# Interface mutations in a minibinder against a DUF5615 protein

The target was a DUF5615 domain-containing protein from Hyphomicrobiales.

Target sequence: MKFFIDECISPTLSQHLNQKGLHDAVHPRDRGRLRDPDHVVFARAIEEDRIIVTENADDFRKLASAVDLHPGLIILPSVARAEAQRLMDLVIAHLLETGGERPQDLLVNSVLAITIDGAIGIDPLP

Starting minibinder sequence: SREERIRRFLERAFRDNSKILLRKVLEVVGPLSPEIRAFIYYLARNVNPELRDFVDEVIREIQ

Computed backbone of the complex, before any changes:
Amino acid sequence: MKFFIDECISPTLSQHLNQKGLHDAVHPRDRGRLRDPDHVVFARAIEEDRIIVTENADDFRKLASAVDLHPGLIILPSVARAEAQRLMDLVIAHLLETGGERPQDLLVNSVLAITIDGAIGIDPLP
Amino acid sequence: SREERIRRFLERAFRDNSKILLRKVLEVVGPLSPEIRAFIYYLARNVNPELRDFVDEVIREIQ
């Protein structure tokens, strides 16, 4: 799966996801692109067909609702970096269980939110 | 642009044989422009003929 990790999340999440070549996650720190405005971040992620992973639900939901076709949005709670990795592993496991052959296609035009307790909701977005 | 995203998602859907993605894209696009319609059937003819009947079914349902 292809991810774009928002700068407010530790780059260790992208490193975790990329282990063993399982995913293709990018973080702005690894590209020297810190402090870009959210609309620039969003446009870049869409252009690269990447699912955005962020703690900033309000800004990214608003940006995604202004387009009618996007790769998807994942919202994590604000937690320590080891917990963010655990929750993201739960998200991926859920998508594999639900989506079968094409787990990332479940998130097209959708937002996934996960709570600290690991509860997952997926809704259309817009 | 929106059209460039539509074309990329369509190409991905046909390349990957993804009925889920193809339906999501067609539902978003709604009434097809002649250009997008031609591109869909180009993909169905040249990339993945297995999705042709599914395309016809979804277009009939949505249009």

All structures and binding outcomes described here were predicted computationally, and none was measured.

## The central interface and its margin

The first variant changed binder phenylalanine 9 to tyrosine, and predicted binding was essentially unchanged. From helix 1, Phe9 had rested against target Leu69, Pro71 and Val108. Tyrosine kept the leucine and valine contacts and exchanged Pro71 for Asp49, apparently an even trade. The starting design remained the running best.

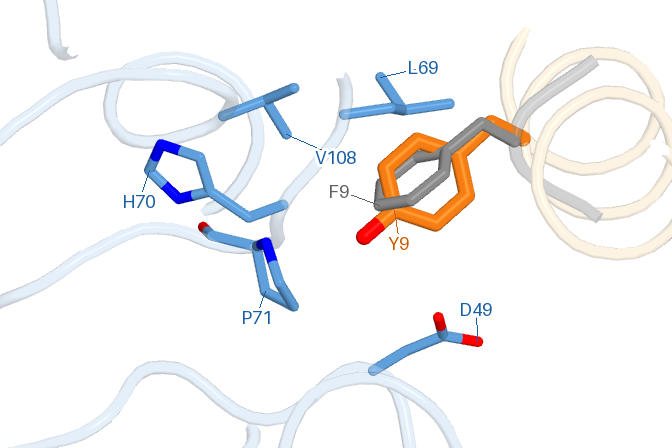
Binder phenylalanine 9 (gray) to tyrosine (orange), with target Asp49, Leu69, Pro71 and Val108 in blue. Only one of the repeated predictions is pictured each time, with dashes for its possible hydrogen bonds; the description keeps to bonds found in a majority of the models.

Mutating binder arginine 12 to phenylalanine, asparagine 17 to serine and leucine 21 to alanine greatly reduced predicted binding. Arg12 had formed a salt bridge with target Asp105, Leu21 had covered Asp105 and Val108, and Asn17 had only grazed Arg102. No reliable complex emerged, perhaps because a charge pair and nonpolar packing were removed together.

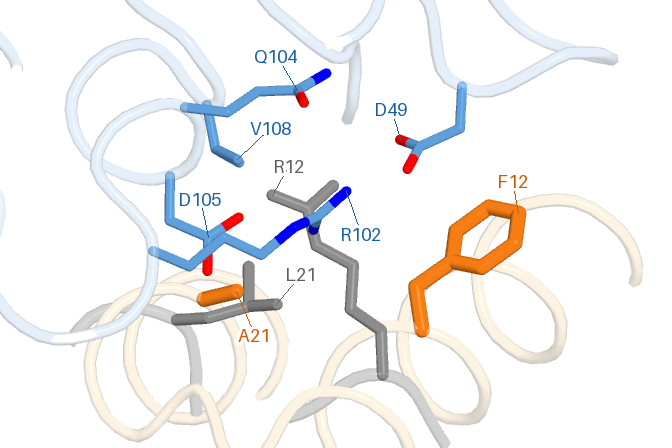
Binder arginine 12 to phenylalanine and leucine 21 to alanine, near target Asp49, Asp105 and Val108.

With binder arginine 12 to lysine, leucine 21 to phenylalanine and lysine 24 to asparagine, computed binding went down sharply. The binder could not be placed with confidence, although position 12 stayed positive and position 21 hydrophobic. Lys24 in helix 2 had hydrogen-bonded to the target backbone at Asp105, Leu106 and Val108, which the shorter asparagine may have been unable to reach.

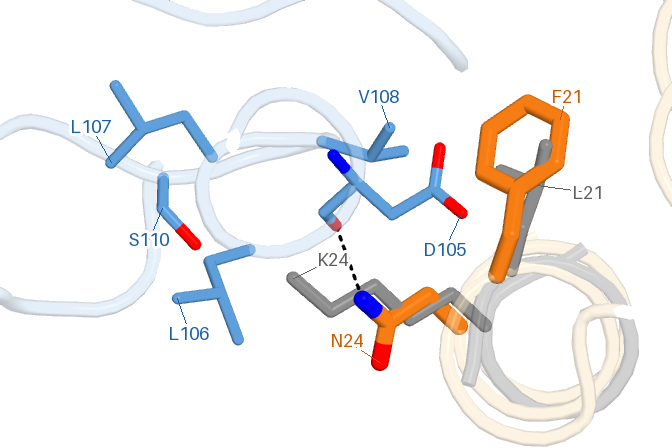
Binder lysine 24 to asparagine and leucine 21 to phenylalanine, beside target Asp105, Leu106 and Val108.

Changing binder proline 31 to lysine was predicted to be harmless but brought no gain. Neither residue, at the end of helix 2, made a persistent contact with the target, and the starting design was retained.

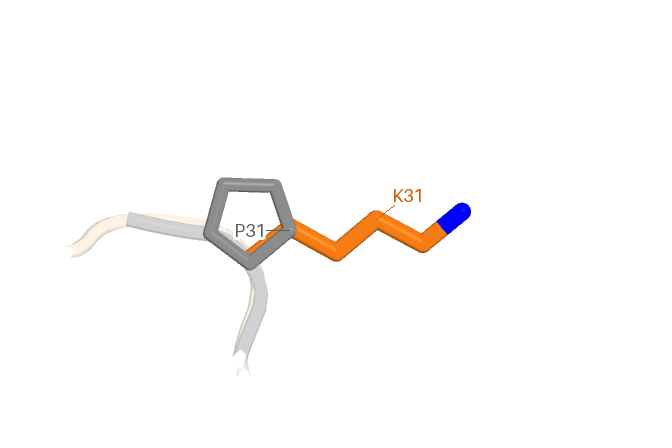
Binder proline 31 to lysine, with no target residue near enough to show.

## Helix 2 and the target loops at Leu69 and Asn109

The mutation of binder valine 28 to asparagine improved predicted binding. Valine had lain against target Asp68, whereas the new amide hydrogen-bonded to target Asn109, suggesting that a small polar group suited this site. Binder Arg5 also gained a salt bridge with target Asp68, and binder Ile6 and Val29 settled against target Leu69. This variant became the running best.

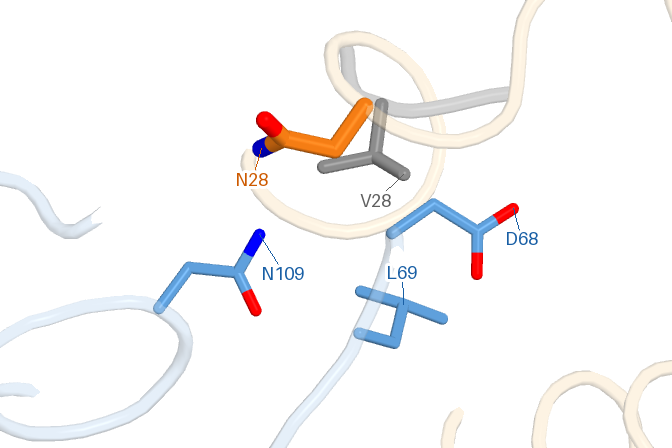
Binder valine 28 to asparagine, with target Asp68, Leu69 and Asn109.

A variant combining binder aspartate 16 to glutamate, asparagine 28 to histidine and valine 29 to phenylalanine was predicted to bind far more weakly. The original residues had contacted target Arg102, Asn109 and Leu69, respectively. Two adjacent rings may have crowded helix 2 against the target, but the modelled complex was too uncertain to show this.

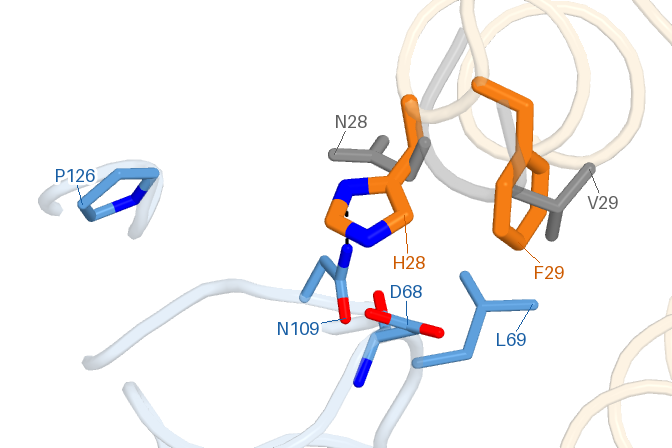
Binder asparagine 28 to histidine and valine 29 to phenylalanine, near target Asp68, Leu69 and Asn109.

## Helix 1 and the target's charged residues

Computed binding went down on changing binder arginine 8 to methionine. Arg8 had formed salt bridges with target Glu47 and Asp49 and hydrogen bonds to the backbone of Ile46 and Glu47. Methionine merely leaned on Asp49, and a new bridge from binder Arg12 to that residue did not compensate. This acidic patch therefore seemed to favor a positive hydrogen-bond donor.

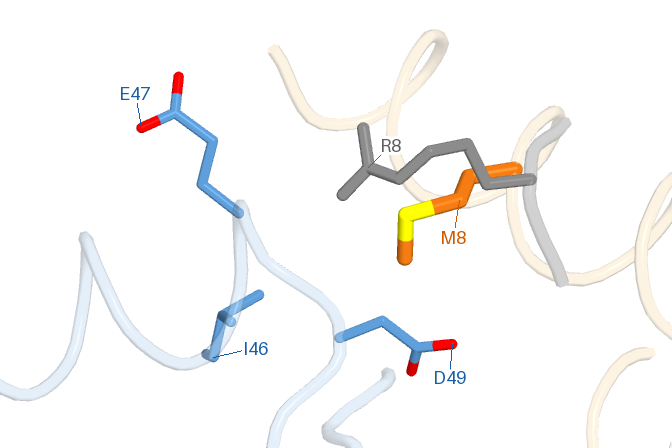
Binder arginine 8 to methionine, facing target Ile46, Glu47 and Asp49.

Together, binder arginine 2 to valine, arginine 12 to methionine and serine 18 to lysine were computed to be highly unfavorable. The arginines had paired with target Asp68 and Asp105, respectively, and the loop residue Ser18 had hydrogen-bonded to Asp105. No dependable binding arrangement remained, plausibly because several partners of these carboxylates were replaced at once.

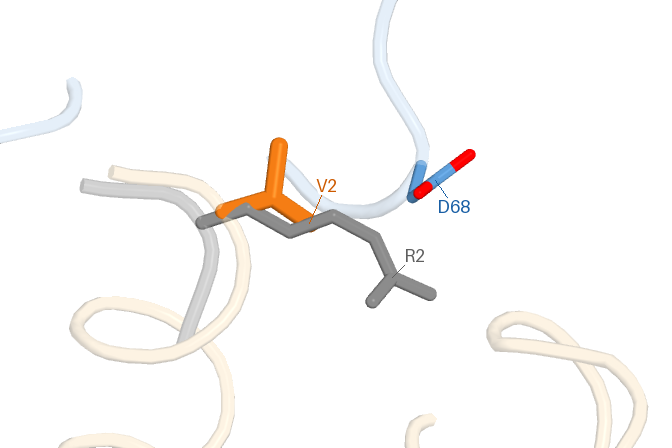
Binder arginine 2 to valine, beside target Asp68.

Mutating binder isoleucine 6 to leucine, aspartate 16 to phenylalanine and isoleucine 20 to aspartate reduced predicted binding. Leu6 still touched target Leu69. Phe16 lay against target Arg102, but the hydrogen bond from the binder backbone was gone, and Asp20 gave up the packing on target Asp105. Either loss could have contributed, as could the disappearance of the bridge from binder Arg5 to target Asp68.

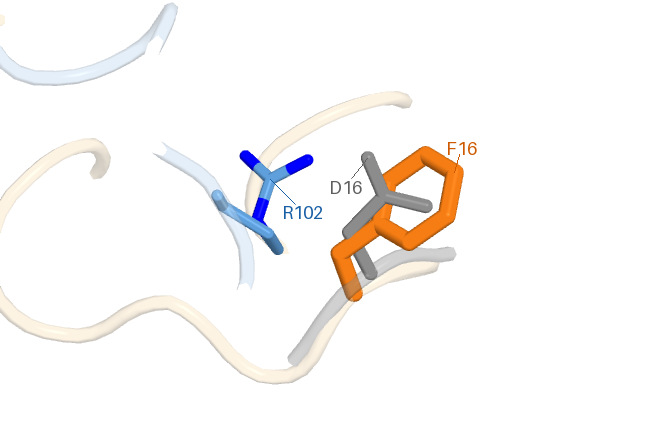
Binder aspartate 16 to phenylalanine, beside target Arg102.

The combination of binder arginine 12 to asparagine, leucine 21 to lysine and asparagine 28 to tryptophan was predicted to be very harmful. Asn12 lost the bridge to target Asp105, and Trp28 rested on target Asn109 without a hydrogen bond. Lys21 paired with target Asp49 and Asp105 but also approached the positive Arg102. Its new salt bridges evidently did not offset the other changes.

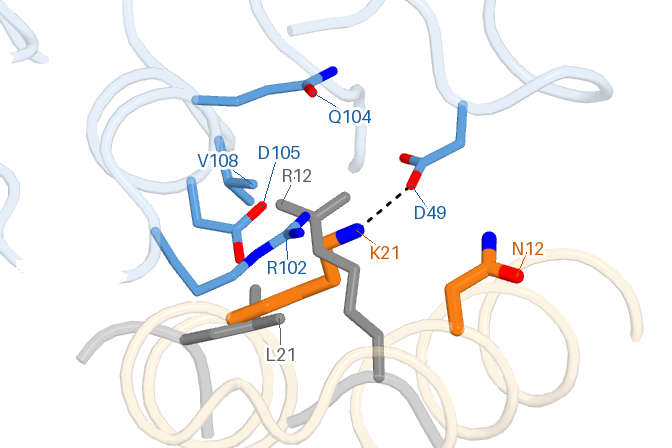
Binder leucine 21 to lysine and arginine 12 to asparagine, with target Asp49, Arg102, Asp105 and Val108.

A variant carrying binder arginine 2 to glutamate, phenylalanine 9 to tyrosine and isoleucine 62 to valine was predicted to bind more tightly. Glu2 gave up the salt bridge with target Asp68 but, despite their like charges, hydrogen-bonded to its backbone and packed against it and Val67. Tyr9 retained target Leu69 and Val108, while position 62 in helix 4 made no lasting contact. Binder Lys24 gained a hydrogen bond to target Ser110. The new hydrogen bonds may have helped, although no single mutation could be credited. All three were carried into the running best.

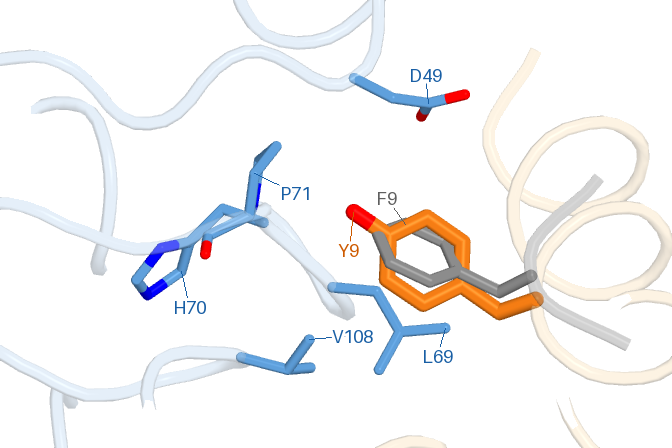
Binder phenylalanine 9 to tyrosine, among target Asp49, Leu69, His70, Pro71 and Val108.

## The flanks around target Asp105 and Asp68

Changing binder isoleucine 20 to alanine was computed to be unfavorable. Ile20 in helix 2 had packed against target Asp105, and alanine made no stable contact, probably because it was too short. The bond from binder Lys24 to target Ser110 also disappeared.

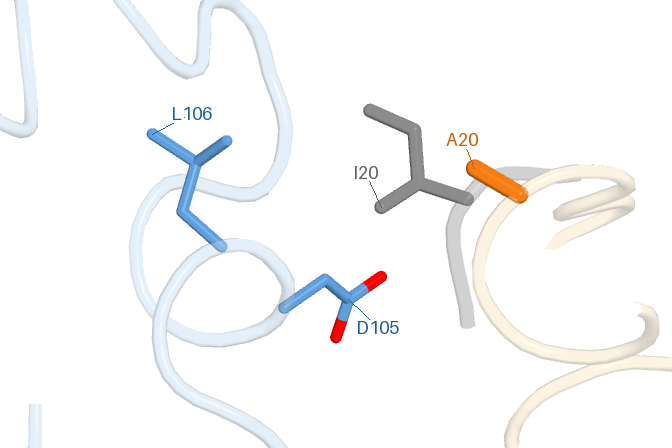
Binder isoleucine 20 to alanine, near target Asp105 and Leu106.

After binder arginine 5 to glutamate, leucine 21 to proline and asparagine 28 to arginine, computed binding went down steeply. Arg5 had hydrogen-bonded to the backbone of target Leu69, Leu21 had covered Asp105 and Val108, and Asn28 had engaged Asn109. The variant had no trustworthy placement. Glutamate cannot replace arginine as a hydrogen-bond donor, and proline may also have distorted helix 2.

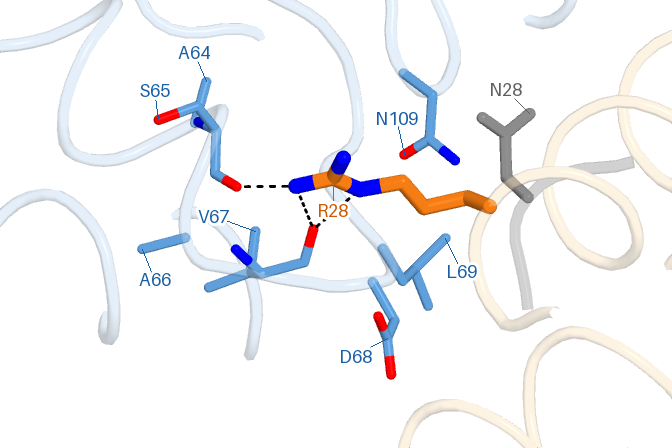
Binder asparagine 28 to arginine, with target Val67, Asp68, Leu69 and Asn109.

Binder asparagine 17 to aspartate, isoleucine 20 to aspartate and valine 29 to threonine together greatly reduced predicted binding. Neither aspartate held a contact, so position 20 no longer packed against target Asp105. Thr29 stayed on target Leu69 but presented a more polar surface. Lost packing and extra negative charge near an acidic target residue were plausible causes.

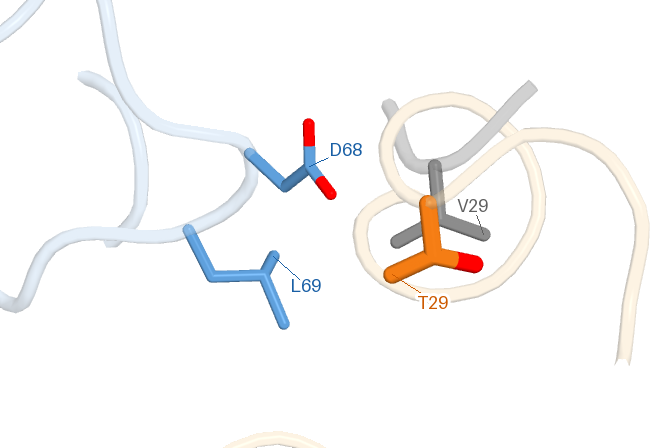
Binder valine 29 to threonine, beside target Asp68 and Leu69.

With binder aspartate 16 to glutamate, proline 31 to lysine and leucine 32 to tyrosine, computed binding went up. The longer Glu16 kept the existing contacts with target Arg102 and added a salt bridge, despite lying near target Asp105. Lys31 now paired with target Asp68, which Tyr32 only brushed. Binder Tyr9 gained a hydrogen bond to target Asp49, while binder Asn28 switched its bond from target Asn109 to the Asp68 backbone. Charge pairs on both flanks may explain the gain, although Lys31 alone had made no difference in the starting design. This variant became the running best.

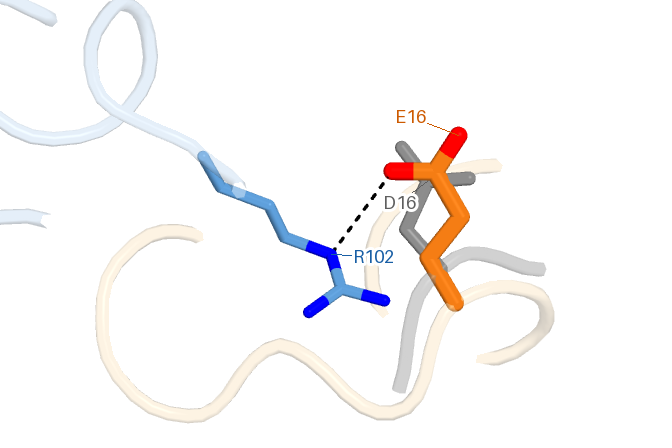
Binder aspartate 16 to glutamate, beside target Arg102.

Mutating binder asparagine 17 to glycine, isoleucine 20 to valine and asparagine 28 to tyrosine was predicted to be strongly harmful. Val20 reached target Asp105 but no longer Leu106. Tyr28 replaced the hydrogen bond to target Asp68 with packing against Asp68 and Pro126. Both changes may have mattered, and Gly17, though out of contact, could have loosened the binder's loop.

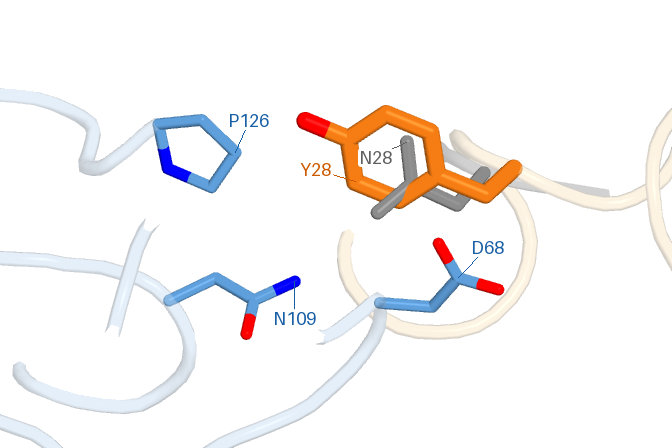
Binder asparagine 28 to tyrosine, with target Asp68, Asn109 and Pro126.

A variant with binder arginine 5 to aspartate, tyrosine 9 to histidine and lysine 24 to isoleucine was predicted to bind much more weakly. Arg5 had engaged target Ile46, Glu47 and Leu69, Tyr9 had spanned Asp49, Leu69 and Val108, and Lys24 had bonded to Leu106, Val108 and Ser110. No convincing complex formed, consistent with the loss of two positive hydrogen-bond donors and some aromatic surface.

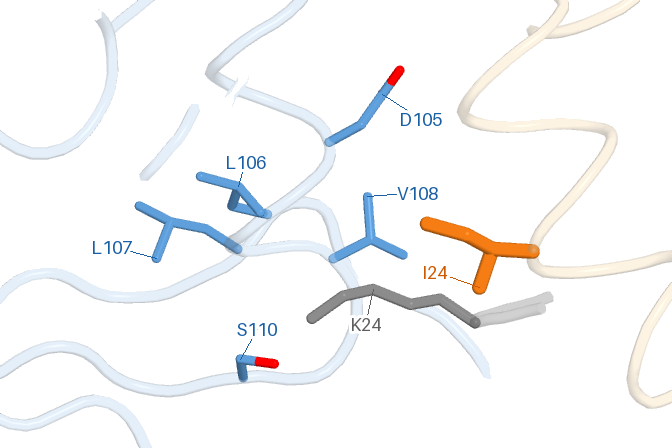
Binder lysine 24 to isoleucine, near target Asp105, Leu106, Val108 and Ser110.

Changing binder glutamate 2 to arginine, asparagine 28 to phenylalanine and arginine 37 to lysine greatly reduced predicted binding. Arg2 recovered its salt bridge with target Asp68, but positions 2 and 28 both lost their hydrogen bonds to that residue's backbone. Phe28 packed against Asp68, and binder Lys31 ceased to do so. Position 37 in helix 3 stayed out of contact, so the rearrangement around Asp68 was the likelier cause.

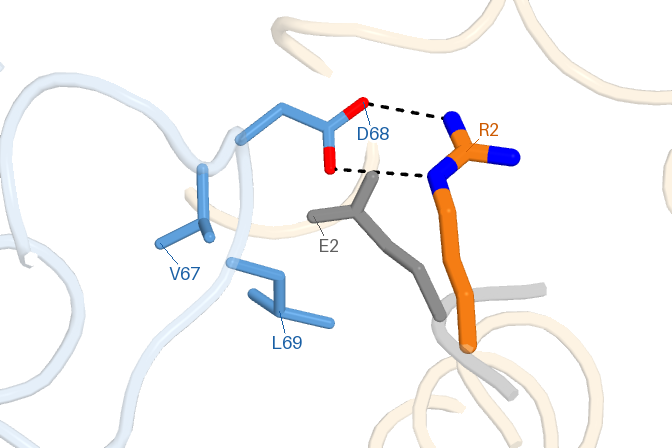
Binder glutamate 2 to arginine, with target Val67, Asp68 and Leu69.

## The interface as a whole

The best design was the variant that introduced Glu16, Lys31 and Tyr32, having inherited Asn28, Glu2, Tyr9 and Val62. It was predicted to bind far more tightly than the starting design, through a confidently modelled interface.

Final minibinder sequence: SEEERIRRYLERAFRENSKILLRKVLENVGKYSPEIRAFIYYLARNVNPELRDFVDEVIREVQ

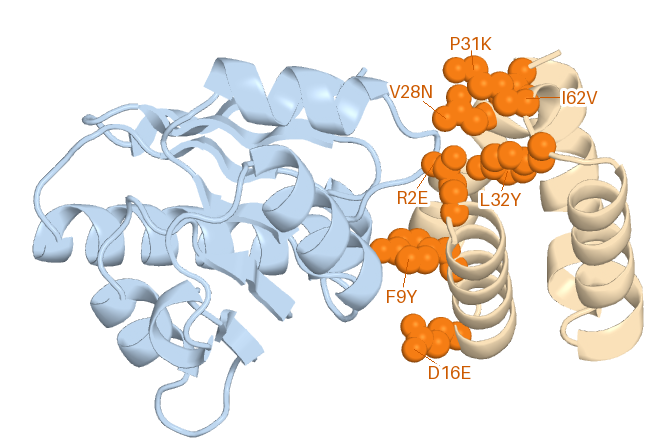
The final complex, with the target in pale blue, the binder in pale orange and side chains that differ from the start as orange spheres.

The predictions favored a binder whose first two helices met the target's acidic residues and exposed backbone with long, positive side chains. Binder Arg8, facing target Glu47 and Asp49, was supported by a single mutation. Binder Arg5 at target Glu47 and Leu69, Arg12 at Asp105, and Lys24 at Leu106, Val108 and Ser110 also appeared important, but were only changed in combinations.

For packing, the predictions favored a hydrophobic residue as large as isoleucine at binder position 20, against target Asp105 and Leu106. The best design also kept Leu21 on target Val108, Ile6 on target Leu69, and an aromatic ring at position 9 touching both. At the flanks, the favored residues were polar: a small hydrogen-bonding asparagine at position 28 and, less certainly, Glu16 opposite target Arg102 and Glu2 and Lys31 beside target Asp68.

Predicted binding was reduced by removing the charge at binder position 8 or shortening Ile20. It also fell in every combination that placed a bulky residue at position 28, put an acid at position 5 or 20, or replaced Arg12, Leu21 or Lys24.